A phenylalanine sits on a strand near the C-terminal end of a bacterial pimeloyl-(acyl-carrier protein) methyl ester esterase, flanked by prolines and the enzyme's closing helix. That patch is our target, and the binder is a 124-residue nanobody. All the structures and binding effects here are computed, not measured.

The target sequence: MAHPLLNGFSHLAADLPGYGKSPWPDKPLSIPMYADLLAQWISSPEVPLDVAQVILVGHSMGGVIGTALCERHPEKVRAFINVEGNISLQDCTFSCTIAAHSLDDFIERGFTSFRDDIYKKGLSERALRIYHAGLLMCDPRSIHFNSRELVELSESEELEARLGSLKIPVFYVWGSPGGTAEHSRSLLRTQGVPLVPVHESGHWPFIDRPDAFAERIIEIAGALRA

The starting nanobody: QVQLVESGGGSVQAGGSLRLSCAASGSTSSIEWMAWFRQAPGKGREGVAVIAKNPFYADAVKGRFTISQDNAKNTLYLQMNSLKPEDTAMYYCAAAVDLGGESSDPDDAYKLYWGQGTQVTVSS

A model of the two together, with the target as the first chain:
Amino acid sequence: MAHPLLNGFSHLAADLPGYGKSPWPDKPLSIPMYADLLAQWISSPEVPLDVAQVILVGHSMGGVIGTALCERHPEKVRAFINVEGNISLQDCTFSCTIAAHSLDDFIERGFTSFRDDIYKKGLSERALRIYHAGLLMCDPRSIHFNSRELVELSESEELEARLGSLKIPVFYVWGSPGGTAEHSRSLLRTQGVPLVPVHESGHWPFIDRPDAFAERIIEIAGALRA
Amino acid sequence: QVQLVESGGGSVQAGGSLRLSCAASGSTSSIEWMAWFRQAPGKGREGVAVIAKNPFYADAVKGRFTISQDNAKNTLYLQMNSLKPEDTAMYYCAAAVDLGGESSDPDDAYKLYWGQGTQVTVSS
Repeated sequence: MAHPLLNGFSHLAADLPGYGKSPWPDKPLSIPMYADLLAQWISSPEVPLDVAQVILVGHSMGGVIGTALCERHPEKVRAFINVEGNISLQDCTFSCTIAAHSLDDFIERGFTSFRDDIYKKGLSERALRIYHAGLLMCDPRSIHFNSRELVELSESEELEARLGSLKIPVFYVWGSPGGTAEHSRSLLRTQGVPLVPVHESGHWPFIDRPDAFAERIIEIAGALRA
Repeated sequence: QVQLVESGGGSVQAGGSLRLSCAASGSTSSIEWMAWFRQAPGKGREGVAVIAKNPFYADAVKGRFTISQDNAKNTLYLQMNSLKPEDTAMYYCAAAVDLGGESSDPDDAYKLYWGQGTQVTVSS
């Protein structure tokens, strides 16, 4: 996808195994395993990048995967833009709902019920309609496994400290007022992580306010390019 | 509102040093991150250094320039060592500011503010 304001950048997007258009894995992959796979993918001959380091952009769970990627492979990342990534339990509404099921119950009934609930909410919210469409292709085993991981990490409230300990520049982009919770934003501020709002948006600022979101990304990326 | 005033530019010989300063005033508590940019004649504006928890430097200046901040004085610095003729440019300070409720237009509630610039000229 190319937004007009982003035309001056080379960019890549990937679907994780078990998500989007990617094949489902034999077994669910953990967040650190996704981080390692993405790092390998970035360095592979199949990725036509002519730079030694990337600007990493991760949304929601992708923000937590991105944190792990930056910790494990800092040499591959020029800067990290964390968009609405999980920080505390107050950010885990959907993950908490999913994680409350046993795996068997989630596969058998819970995933369908969750998708139906999102469909209904998406009748009046564009971001949730798009989110629902993406869920149709996802592996329920992976969603359940990763939701439990996100809840555990968010409950420990260590994610903000992990971001603050990264040795590369980190920017936390959030949807104001509907996105990342005040508690989580307070935790990020104590770590010195810059908070970059997209006003009049929620958890999907790139859907809610695409022009403003693109402007935020270009402002950050422009400052990071030679 | 935030105002940025650069100083410390001038002319030096190759190999010399300069220290740029950027004094921020106004709603300085609303600044989320700051950076130095530069623009050479006939070229586009490019990033030089960013400070956002940790510093980042453009490849062309890494090891020669140091960005730093004095929060007590709301001042951003750029120490420029081992200057080259290629470093000749107008240098701009920039600050990303969240105006929040200070702006009635949500598209203007967060914006990048710029100083007027300070000229750096490096002679061979």

Residues are numbered sequentially along each chain, not by an antibody scheme. The phenylalanine is the target's F171, and it lies against the nanobody's W33 and A52. Each step edits the best design so far, called the template, and is compared with it.

Should we worry that G100S and D107L might wreck binding? There is some cause: binding is predicted to worsen. Both edits are in CDR3. Position 100 only grazes the target's H199, as glycine or serine, while D107 gives up a salt bridge to the target's R209 for a leucine with no steady contact. The lost charge pair is the likelier culprit, though the edits are not separated. The template stays.

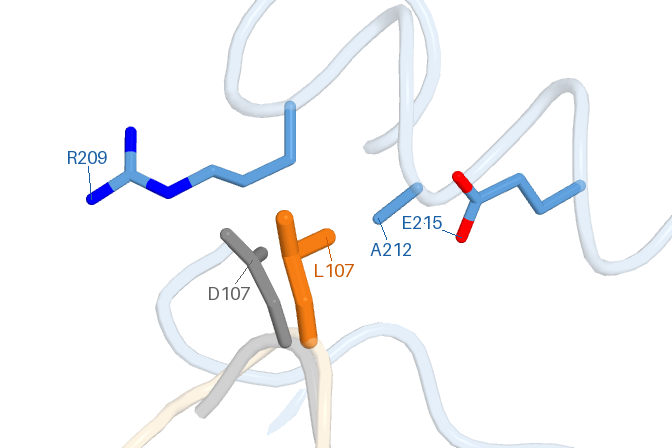
D107L near the target's R209, A212 and E215, with the old side chain in gray, the new one in orange and target residues in blue. Only one of the repeated predictions is pictured each time, with dashes for its possible hydrogen bonds; the discussion ignores those that don't recur across predictions.

Up, down or flat: what does F56W do to binding? Up, by prediction. This CDR2 residue rests on the target's R78, P169 and L224 both before and after, and the nanobody's A58 slips off the target's A226. With no new partners, the gain plausibly comes from the larger ring covering the same proline, leucine and arginine more fully. W56 joins the template.

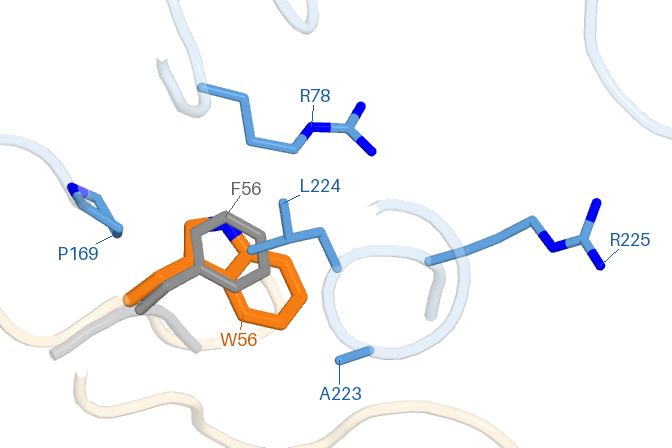
F56W beside the target's R78, P169, A223, L224 and R225.

Is the CDR2 pair P55Y and W56M a neutral change? No, it is predicted to be very detrimental. Position 55 just brushes the target's P169 either way, and M56 keeps tryptophan's three partners. At the target's A226, the nanobody's A58 regains contact and E46 loses it, while the nanobody's K62 comes close to the like-charged R78 of the target. Losing a flat ring, losing a loop-stiffening proline or that repulsion could each matter. Neither edit is kept.

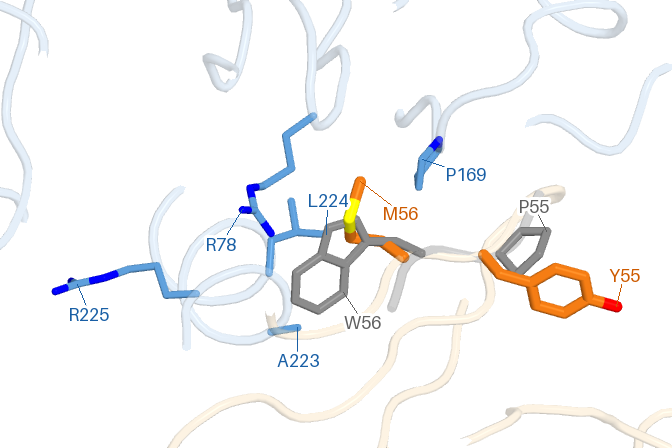
W56M and P55Y, with the target's R78, P169, A223, L224 and R225.

Might V50D spoil binding? Yes, it is predicted to be far worse. In the template, this CDR2 valine nestles against the target's A223 and L224; with aspartate, no reliable bound structure emerges. A carboxylate there would probably shed its water with no charged partner to compensate. Valine stays.

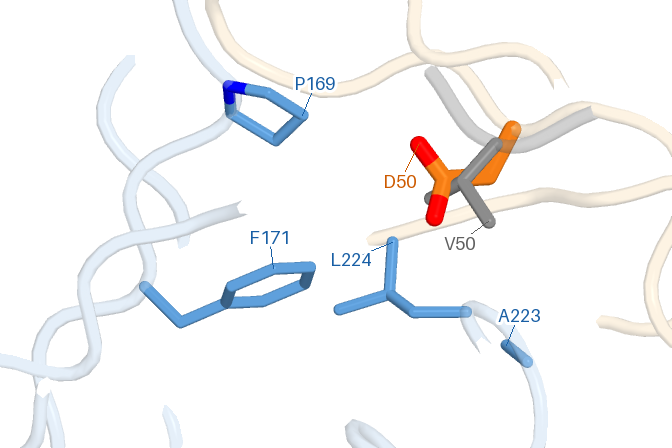
V50D laid onto the template's pose, near the target's P169, F171, A223 and L224.

Which way does binding go with A58Y and G100H? Sharply down, in the prediction. A58 in CDR2 and G100 in CDR3 only skim the target's A226 and H199, respectively, and the variant cannot be placed with confidence. One of the new rings may crowd the interface or reshape its loop, but the contacts don't say which. Both are dropped.

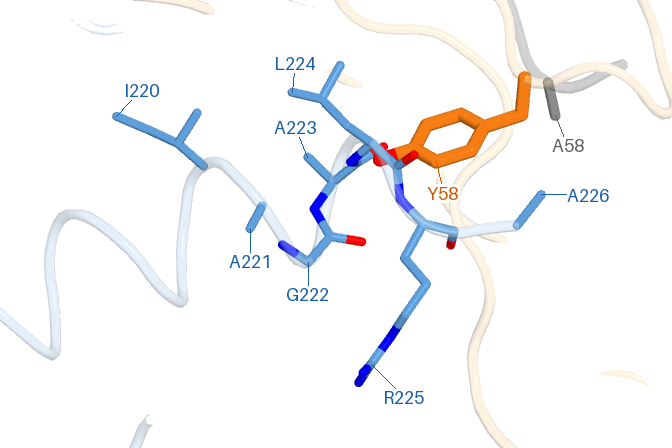
A58Y laid onto the template's pose, along the target's I220 through A226.

Does A52F leave binding alone? No, the computed result is far worse. The CDR2 alanine fits against the target's F171 and P194, whereas the phenylalanine variant finds no convincing pose. An aromatic ring suits those neighbors chemically, so the trouble is probably a lack of room. The template keeps its alanine.

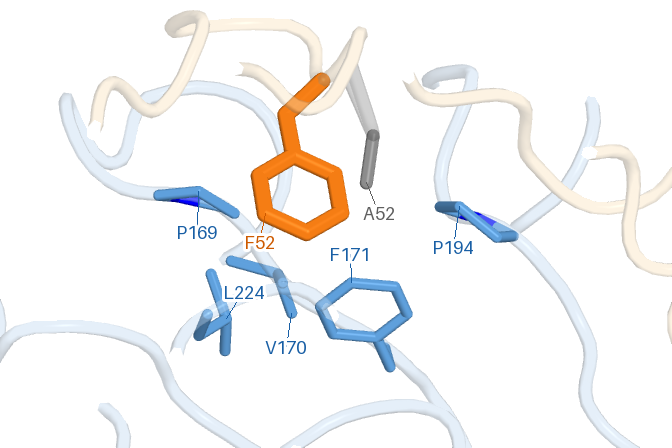
A52F laid onto the template's pose, among the target's P169, V170, F171, P194 and L224.

Is W56Y anything to worry about? Yes, predicted binding falls a long way. Tyrosine still lies on the target's R78, P169 and L224, and even adds a hydrogen bond to R78. But the nanobody's framework G47 loses its backbone hydrogen bond to the target's R225, and its A52 loses touch with the target's P194. Accommodating the hydroxyl may shift the whole binder, costing more than the new bond earns. W56 remains.

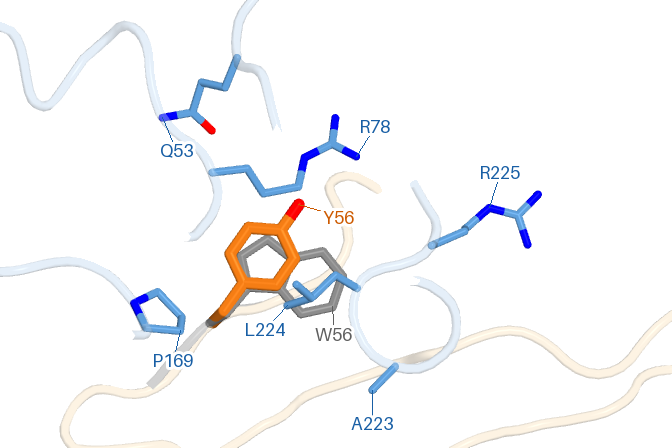
W56Y with the target's Q53, R78, P169, A223, L224 and R225.

Does Y110R send binding up, down or nowhere? Far down, as modelled. This CDR3 tyrosine leans on the target's V196, P197 and R216, with a backbone hydrogen bond to R216 as well. The arginine variant has no dependable pose. It removes a ring from a partly nonpolar surface and brings a positive charge near another, and either could hurt. The edit is discarded.

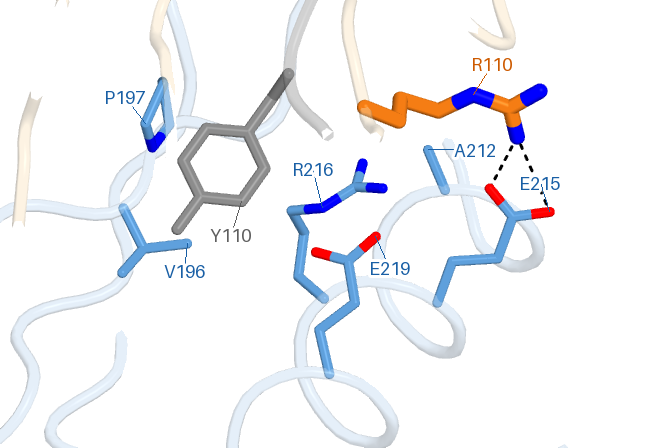
Y110R near the target's V196, P197, A212, E215, R216 and E219.

Is Y110D neutral for binding? No, it too is predicted to be highly detrimental. Aspartate could in principle pair with the target's R216, yet the tyrosine's contacts again give way to an uncertain pose. Since both charges fare badly, the ring's broad packing surface is probably what counts. Y110 stays.

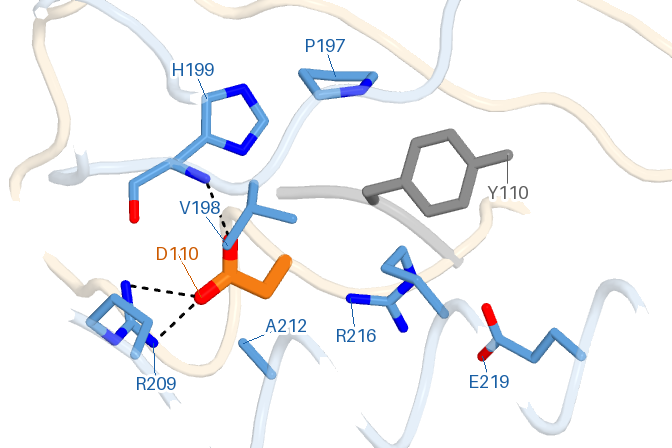
Y110D near the target's P197, V198, H199, R209, A212, R216 and E219.

Could G100E damage binding? It seems not: the prediction is about the same. Glutamate settles against the target's H199, which the CDR3 glycine hardly reached. An extra contact evidently need not bring a gain, and the template is unchanged.

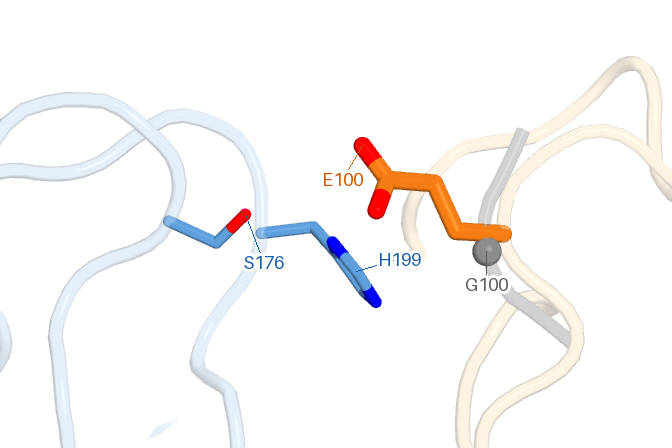
G100E with the target's S176 and H199.

Up, down or flat for P106T with L112G? Down, and by a large predicted margin. In CDR3, P106 rests on the target's E200 and L112 on its E219, but the variant has no trustworthy pose. The edits remove a rigid proline and a whole side chain, so a floppier loop and lost packing are both plausible causes. Neither carries forward.

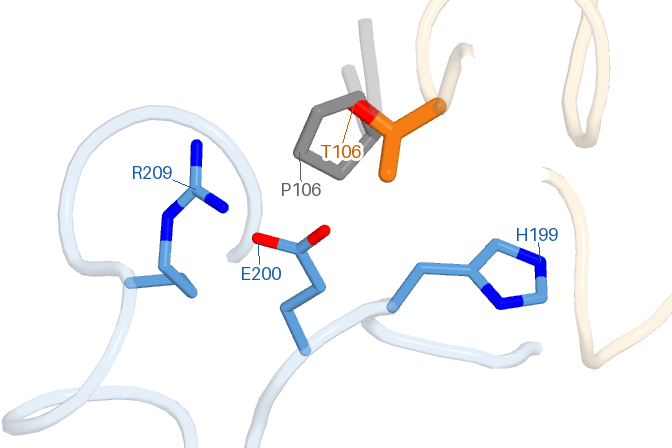
P106T laid onto the template's pose, near the target's H199, E200 and R209.

Are W56F and A109G neutral together? No, they are predicted to be detrimental. F56 retains the target's R78, P169 and L224, while CDR3 position 109 trades packing on the target's H199 for a backbone hydrogen bond to it. Undoing the earlier tryptophan gain could account for the decline, leaving glycine's own effect unknown. The template holds.

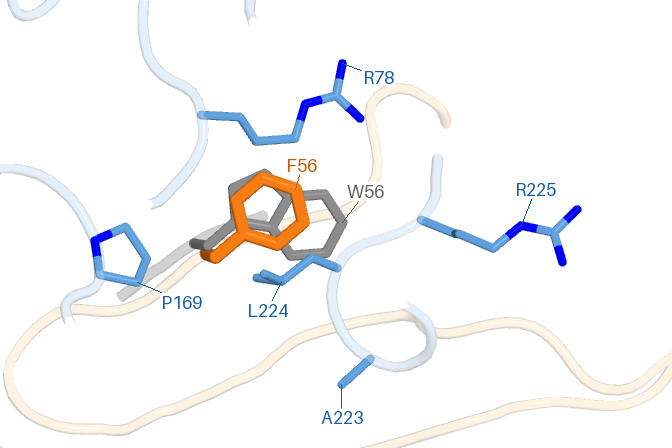
W56F beside the target's R78, P169, A223, L224 and R225.

Should we fear for binding with E32Q? No, it is expected to improve. This CDR1 residue gives up a salt bridge to the target's R189, but keeps its packing on the target's L195 and its hydrogen bond to that residue's backbone. A neutral amide may suit this spot better, since it can donate to a backbone carbonyl and is cheaper to bury. Q32 enters the template.

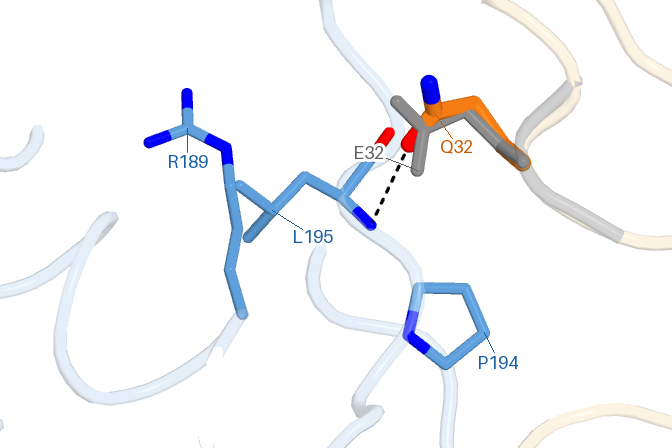
E32Q with the target's R189, P194 and L195.

Which way do V97A and L112M move binding? Up, according to the prediction. Both are in CDR3. Position 97 has no steady target contact before or after, methionine lies on the target's E219 as leucine did, and the nanobody's F37 loses contact with the target's G222. The contacts don't explain the gain, and neither edit can take the credit alone. Both are kept.

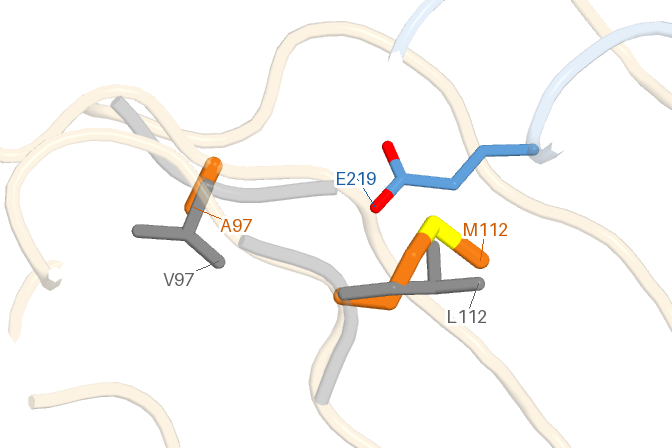
L112M and V97A, with the target's E219.

The best design overall carries E32Q, F56W, V97A and L112M. It is predicted to bind far better than the start, with a confidently modelled interface.

Its sequence: QVQLVESGGGSVQAGGSLRLSCAASGSTSSIQWMAWFRQAPGKGREGVAVIAKNPWYADAVKGRFTISQDNAKNTLYLQMNSLKPEDTAMYYCAAAADLGGESSDPDDAYKMYWGQGTQVTVSS

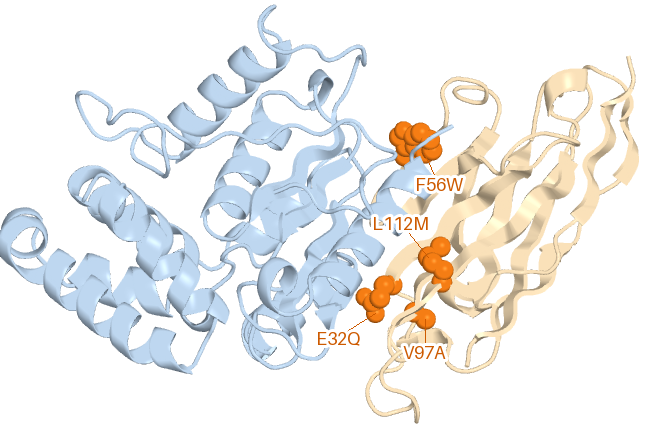
The final complex, with the target in pale blue, the binder in pale orange and side chains that differ from the start as orange spheres.

So what does this target want? The predictions favor a close-fitting, largely nonpolar core: a small binder residue at 52 against the target's F171 and P194, valine at 50 against A223 and L224, and tryptophan at 56 across R78, P169 and L224. The binder's W33, never edited, spans the target's F171, P194 and closing helix. In CDR3, they favor tyrosine at 110 on the target's V196, P197 and R216, and methionine at 112 on E219, at least alongside A97.

Around that core, the favored design has a neutral glutamine at 32 and hydrogen bonds to the target's backbone from binder positions 32, 47 and 52 to 54. The predictions argue against charge at 50 or 110, bulk at 52 and smaller side chains at 56. They also caution against judging an edit by its polar bonds alone: Y56 adds one and fares much worse, while Q32 gives one up and comes out ahead.